# Recognition of a Colicin Surface by a Helical Minibinder

The most distinctive residue at this site on colicin, a bacterial protein, was also among the smallest: an alanine near the end of a helix, surrounded by side chains from the first and third helices of a 73-residue minibinder.

Target sequence: MKSIPHWLRIWIQSALIGEIYPSIRAIAVKFTDSKEFTLRYYLEKEPTDFDRESCSMVMTEILANTSSKEEIKKVKEECFFSDKLLRDIDVLDGLVFARREYEIEK

Starting binder sequence: MSPRGWWARRSANARVLYIFARIVAAKLSAGDFDIDVDALLREVMRRQGVPESDFGELLKKVKNVDRMLREEQ

Folding the sequences together gives this model.
């Protein structure tokens, strides 16, 4: 998460409160030196319009909270189906959410 | 405010922001840059059943969204 500034981390986490639903396996983010922000959903099933709208709602909340000094110049929203193990996915600049996919030992 | 009331209000406000952003993006793509932000927000709030008491808070947020959408061009 070193490339994700603190102000952006705060707004990402704030926007995700109440927006996680069971088919989301992980959410990865990237923020480039050119101020391009990527929000990527890894889903357990083929993405639907609901999933794409959910991702866009989270992105909108992130943008809604930024000040004029918190610059994002371009945004990318990505929704992918993945059946890979979570350790094998491309985490970009880091995960902001990961679903628990292993059992706790008894 | 009750925890259930907080969640319902937050969800409705998120829908208002999203719908607002979609309308502005569509207008900008069509070359319509003369957007009355205050009037548009009030209309979206009315359609979504969001009370007028939320206008001030939502106005700050949609101005950020409007600015970001215009700067992305």

All structures and binding outcomes described here were computed, not measured. Each mutant was made from, and compared with, the best design up to that point, called the parent.

## Around target Ala64

The first mutant combined L17A and R67V. In the parent, binder Leu17 rested on that alanine, target Ala64, while binder Arg67 hydrogen-bonded to the target backbone at Thr66 and Ser67 and lay against Ser68. Following these mutations, the binder was predicted to bind far less tightly, and it had no reliable pose. Lost cover over the alanine, lost bonds to the loop, or both could have been responsible.

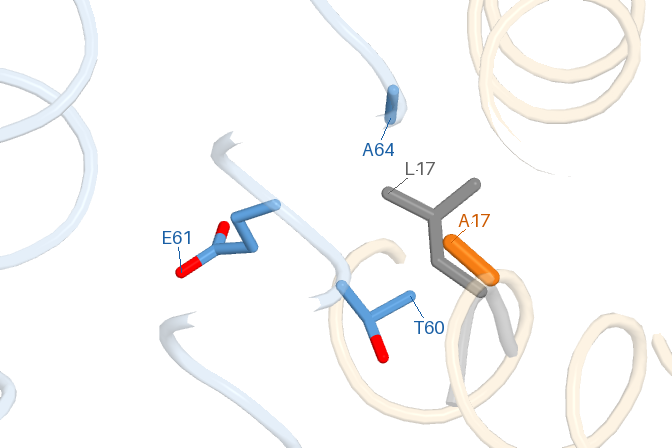
L17A laid onto the parent's pose near target Thr60, Glu61 and Ala64, with the old side chain gray, the new one orange and target residues blue. These views use one predicted model apiece and draw its polar contacts as dashes; the description keeps to bonds found in a majority of the models.

K61A shortened a lysine on the binder's third helix that also leaned on target Ala64. The prediction placed this mutant far below the parent, with no dependable model of the complex. As the only mutation, it suggested that the lysine's long side chain mattered, perhaps because its methylene groups offered a nonpolar surface beyond the reach of alanine.

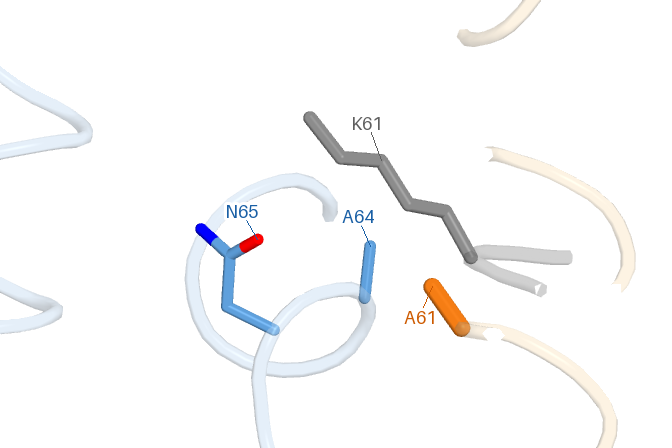
K61A laid onto the parent's pose, with target Ala64 and Asn65.

L17S and R67S put serines in place of the binder leucine on target Ala64 and the arginine along the adjoining loop. Their computed effect was a large reduction in binding. No convincing pose emerged. Serine can form hydrogen bonds, but it was probably too short to stand in for one or both residues.

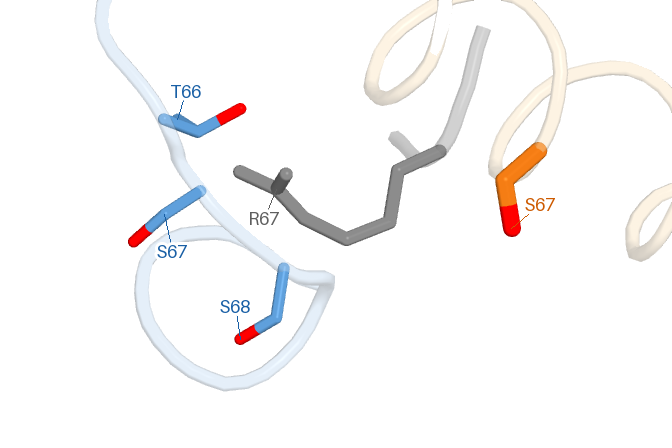
R67S beside target Thr66, Ser67 and Ser68.

N64I and R67H changed the same arginine together with binder Asn64, which touched target Ala64 and hydrogen-bonded to the backbone there and at Thr66. This binder was expected to hold the target less tightly, and its position was uncertain. An isoleucine side chain cannot bond to the backbone groups exposed where a helix ends, and histidine has less reach than arginine, so either could have contributed.

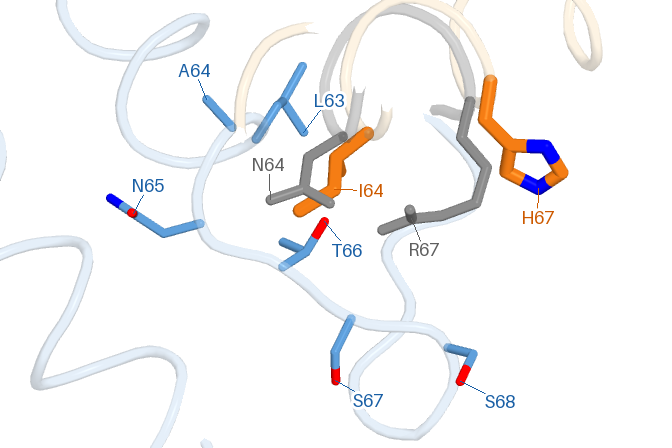
N64I and R67H with the target stretch from Leu63 to Ser68.

## Facing target Glu19 and Glu61

A14K and R15V altered neighbors on the binder's first helix. Ala14 only grazed target Glu19, Met57 and Glu61, and Arg15 brushed the same methionine. Modelling ranked the pair below the parent and gave no trustworthy pose. Although a lysine near glutamates might seem favorable, it may have lacked room, or the branched valine may have unsettled the helix.

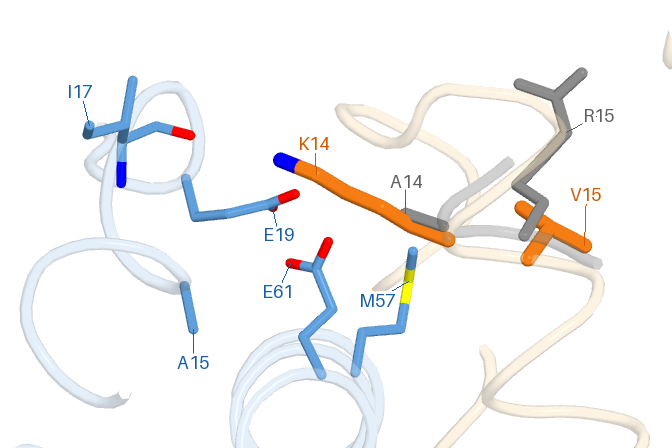
A14K and R15V laid onto the parent's pose, with target Ala15, Ile17, Glu19, Met57 and Glu61.

R10K exchanged one positive side chain for another. Binder Arg10 had hydrogen-bonded to the backbone of target Ser14 and Ile17 and formed salt bridges with target Glu19 and Glu61. The mutation boosted predicted binding, and this mutant became the parent.

Lys10 gave up the bridge to Glu19 but kept the other interactions, added a bond to the backbone of target Ala15, and lay against target Ile17. Its compact ammonium group plausibly fitted this cluster of carbonyls better than a broad, flat guanidinium. Elsewhere, binder Arg22 paired with target Glu53 and binder Lys61 bonded to target Asn65, while binder Arg67 lost its contacts with target Thr66 and Ser68.

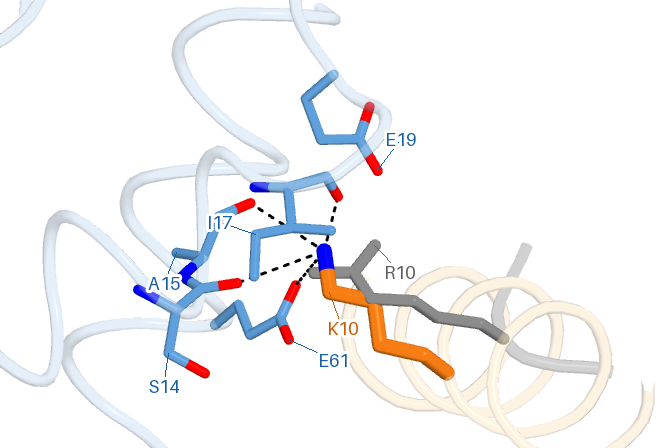
R10K among target Ser14, Ala15, Ile17, Glu19 and Glu61.

A14E and V65L enlarged the binder's lightly engaged Ala14 and its Val65, which sat against target Thr60 and Ala64. With both mutations, the binder was predicted to bind much more weakly, and it could not be placed reliably. The new glutamate may have been repelled by target Glu19 and Glu61, though crowding by the leucine was also possible.

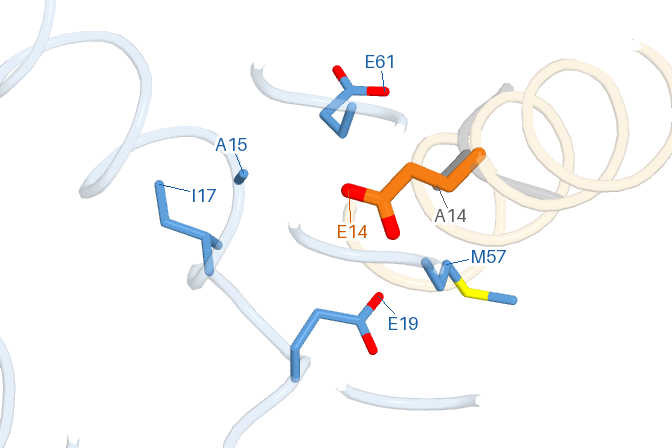
A14E near target Ala15, Ile17, Glu19, Met57 and Glu61.

## Along the target helix and the adjoining strand

Y18F removed the hydroxyl from binder Tyr18, which lay across target Glu53, Ser56 and Met57. The calculation put the mutant below the parent. Phenylalanine touched the same residues; binder Lys10 gained a bridge to target Glu19, binder Ala14 settled on target Glu61, and binder Lys61 lost its bond to target Asn65. These shifts did not clearly explain the decline.

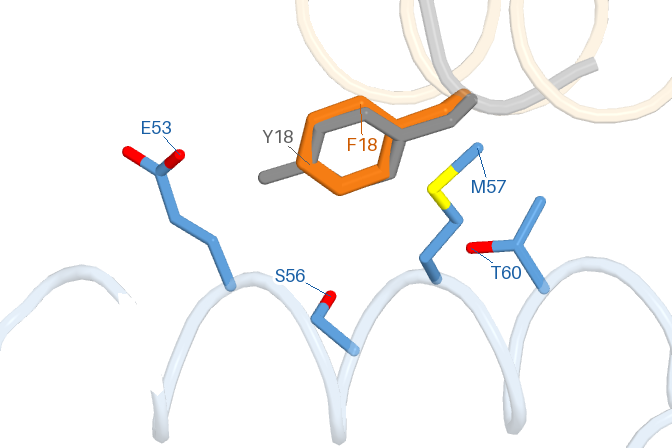
Y18F against target Glu53, Ser56, Met57 and Thr60.

R15F and L17A replaced binder Arg15, at the edge of target Met57, and binder Leu17, which now covered target Glu61 as well as Ala64. Together they sharply reduced modelled binding, leaving no credible pose. Every mutant with alanine or serine at position 17 had fared badly, which hinted at a need for length, although each carried a second mutation.

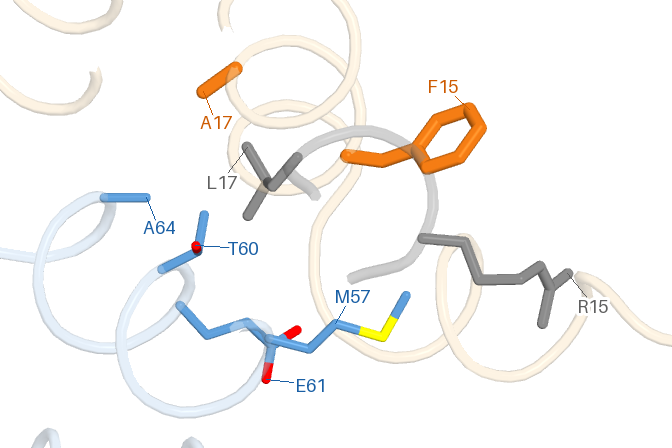
L17A and R15F with target Met57, Thr60, Glu61 and Ala64.

L17Q and M68F changed that leucine again, along with binder Met68, which rested on target Leu63. The resulting binder was predicted to bind far more tightly, and both mutations were carried forward.

Phe68 kept the contact with target Leu63 and extended it to Ile72, Lys74 and Val75, and binder Val65 also reached Leu63. Gln17 merely skimmed target Thr60, Glu61 and Ala64. An aromatic ring filling the largely nonpolar patch between helix and strand was the likelier source of the gain, but neither mutation was tested alone. Close packing by leucine at position 17 was evidently dispensable in this setting.

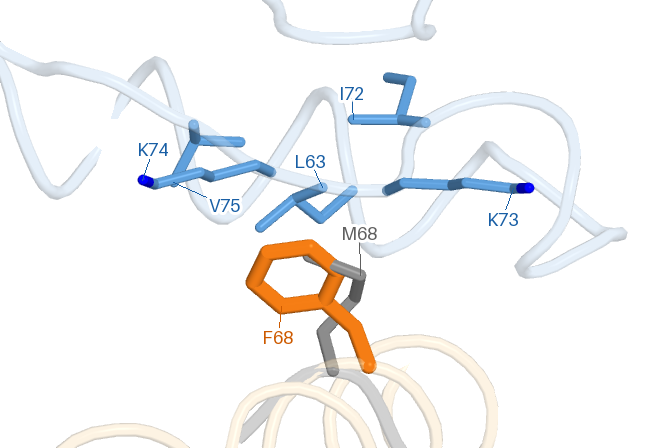
M68F beside target Leu63, Ile72, Lys73, Lys74 and Val75.

## The target backbone from Ser14 to Ile17

K10N replaced the binder lysine that bonded to the backbone of target Ser14, Ala15 and Ile17 and paired with target Glu61. Its predicted binding fell far below the parent's. Asn10 retained only a glancing contact with target Ile17, and gains elsewhere, including binder Arg67 against target Ser67, did not compensate. Asparagine apparently lacked both the reach and the charge for this site.

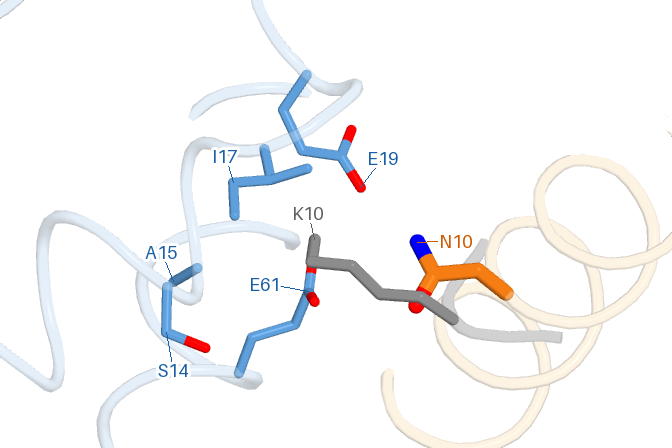
K10N with target Ser14, Ala15, Ile17, Glu19 and Glu61.

A14Y and E71Y put tyrosines in place of binder Ala14, which lightly met target Glu19, Met57 and Glu61, and binder Glu71, which had no lasting partner. The computed result was a large loss of binding.

Tyr14 bonded to the backbone of target Ala15 and pressed on both target glutamates, while Tyr71 met target Lys73. Binder Gln17 and Lys61 also gained polar contacts with target Glu61. Binder Lys10, however, switched its salt bridge to Glu19 and lost its bond to Ala15 and its packing on Ile17. The bulky Tyr14 may have displaced the lysine, costing more than the new contacts returned.

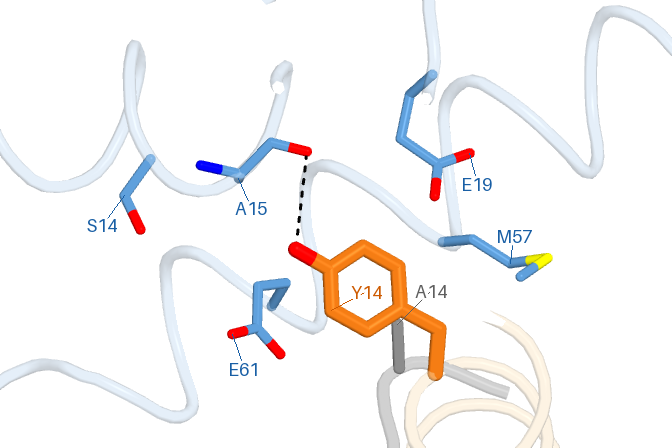
A14Y among target Ser14, Ala15, Glu19, Met57 and Glu61.

K10E reversed the charge of the binder lysine held between the target's backbone carbonyls and Glu61. After this mutation, far weaker binding was predicted, with no well-defined pose. A carboxylate cannot donate hydrogen bonds to carbonyls, and it was probably repelled by the nearby glutamates.

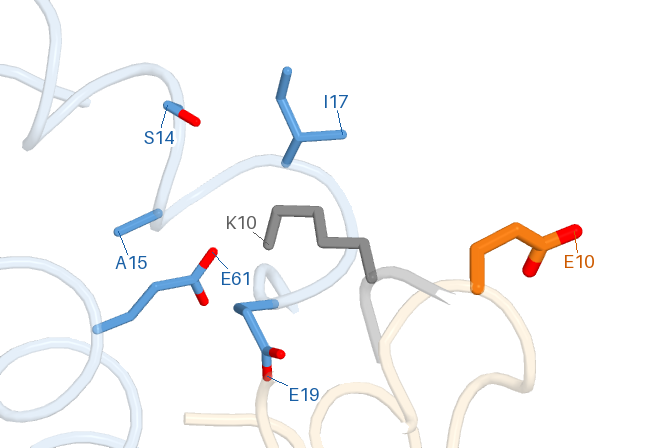
K10E laid onto the parent's pose, with target Ser14, Ala15, Ile17, Glu19 and Glu61.

## Target Met57 and the rim of the interface

R15I and Y18H changed binder Arg15, in marginal contact with target Met57, and binder Tyr18, which spanned target Glu53, Ser56 and Met57. Modelling placed the mutant far below the parent and did not settle on a pose. The smaller, more polar histidine may have covered the methionine poorly, although the isoleucine's share could not be separated.

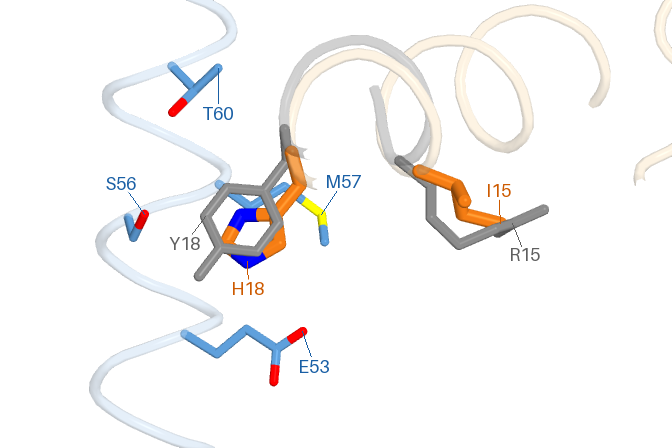
Y18H and R15I with target Glu53, Ser56, Met57 and Thr60.

A25E added a charge at binder Ala25, which made no persistent contact with the target. It left predicted binding about as it was, and the parent was retained. The glutamate likewise found no steady partner, presumably because it lay outside the interface.

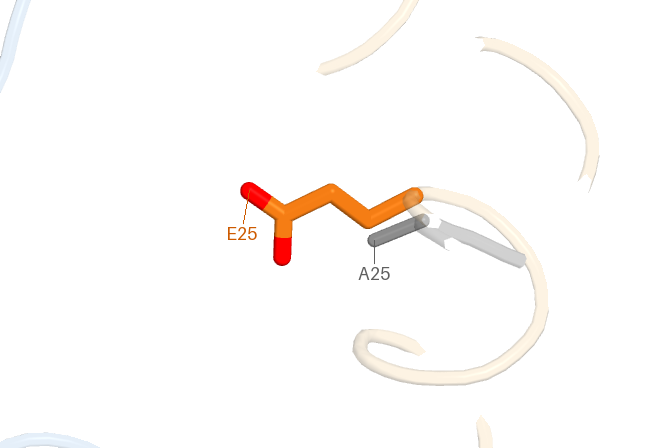
A25E, with no target residue close enough to be drawn.

W7L and E72Q altered opposite ends of the binder chain: Trp7 lay on target Ile17, whereas Glu72 had no stable contact in this parent. With these mutations, the binder was expected to bind more tightly, and it became the parent.

Leu7 still covered target Ile17, and Gln72 hydrogen-bonded to the backbone of target Lys73. Binder Arg67 gained contacts with target Thr66 and Ser67, while binder Lys61 and Val65 released target Asn65 and Leu63, respectively. An amide, able both to donate and to accept hydrogen bonds, may have suited the backbone better than a carboxylate, but the gain belonged to the pair.

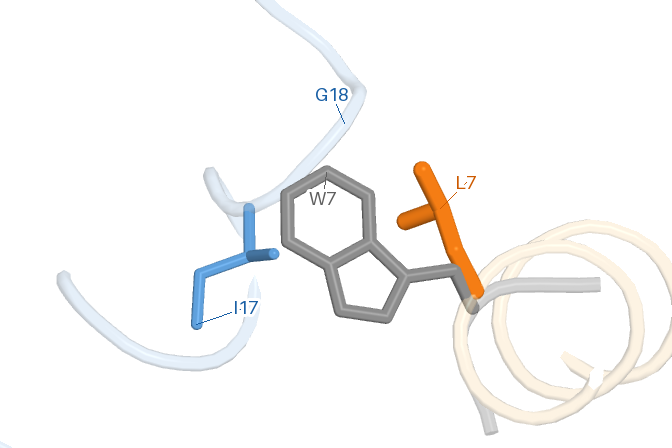
W7L beside target Ile17 and Gly18.

S29A and E71A trimmed binder Ser29, which had no regular partner, and binder Glu71, which just reached target Lys69. The prediction put this mutant roughly level with the parent, and it was not kept. Neither alanine engaged the target, suggesting that little had been at stake.

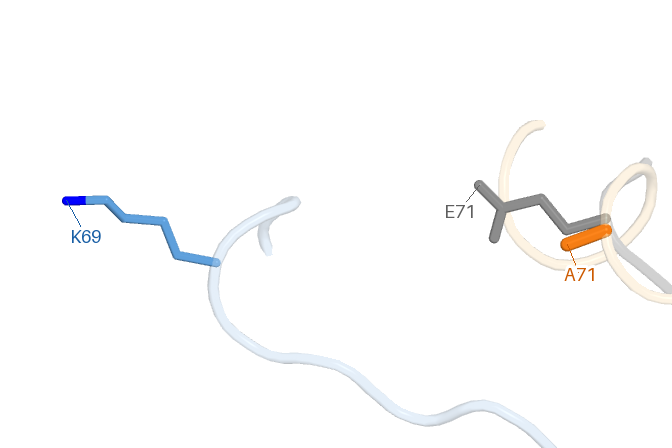
E71A near target Lys69.

## What the site asked of a binder

The best design overall carried W7L, R10K, L17Q, M68F and E72Q. It was predicted to bind far better than the starting design, with a confidently modelled interface.

Final binder sequence: MSPRGWLARKSANARVQYIFARIVAAKLSAGDFDIDVDALLREVMRRQGVPESDFGELLKKVKNVDRFLREQQ

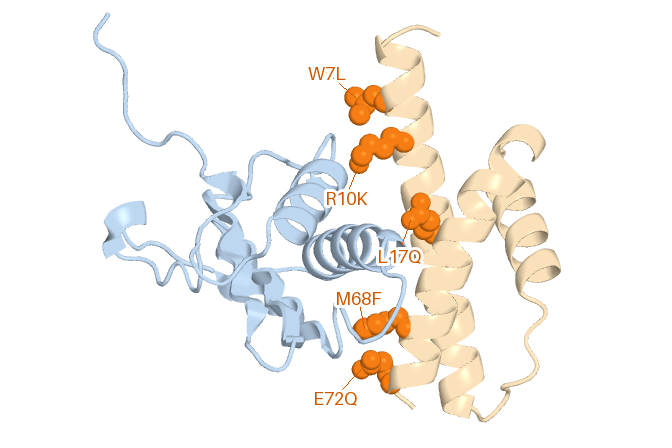
The final complex, with the target pale blue, the binder pale orange and side chains that differ from the start shown as orange spheres.

On the binder's first helix, the predictions favored lysine at position 10, placing a compact positive charge among the target's backbone carbonyls and beside its Glu61. They preferred tyrosine at 18 over target Met57, while nonpolar Trp6 and Leu7 covered target Ile17. On the third helix, they favored keeping Lys61, Asn64 and Val65 around target Ala64, with Arg67 bonding to the following loop. The best design also had an aromatic ring at 68 against target Leu63, Ile72 and Val75, and an amide at 72 for the backbone of target Lys73. Of these positions, only 10, 18 and 61 were tested singly.

The predictions disfavored a short neutral or an acidic residue at binder position 10, alanine at 61, and loss of the hydroxyl at 18. Paired mutations also argued, less directly, against enlarging Ala14, replacing Arg15 with a nonpolar residue, or putting alanine or serine at 17. The changes tried at 25 and 29, and alanine at 71, made little predicted difference.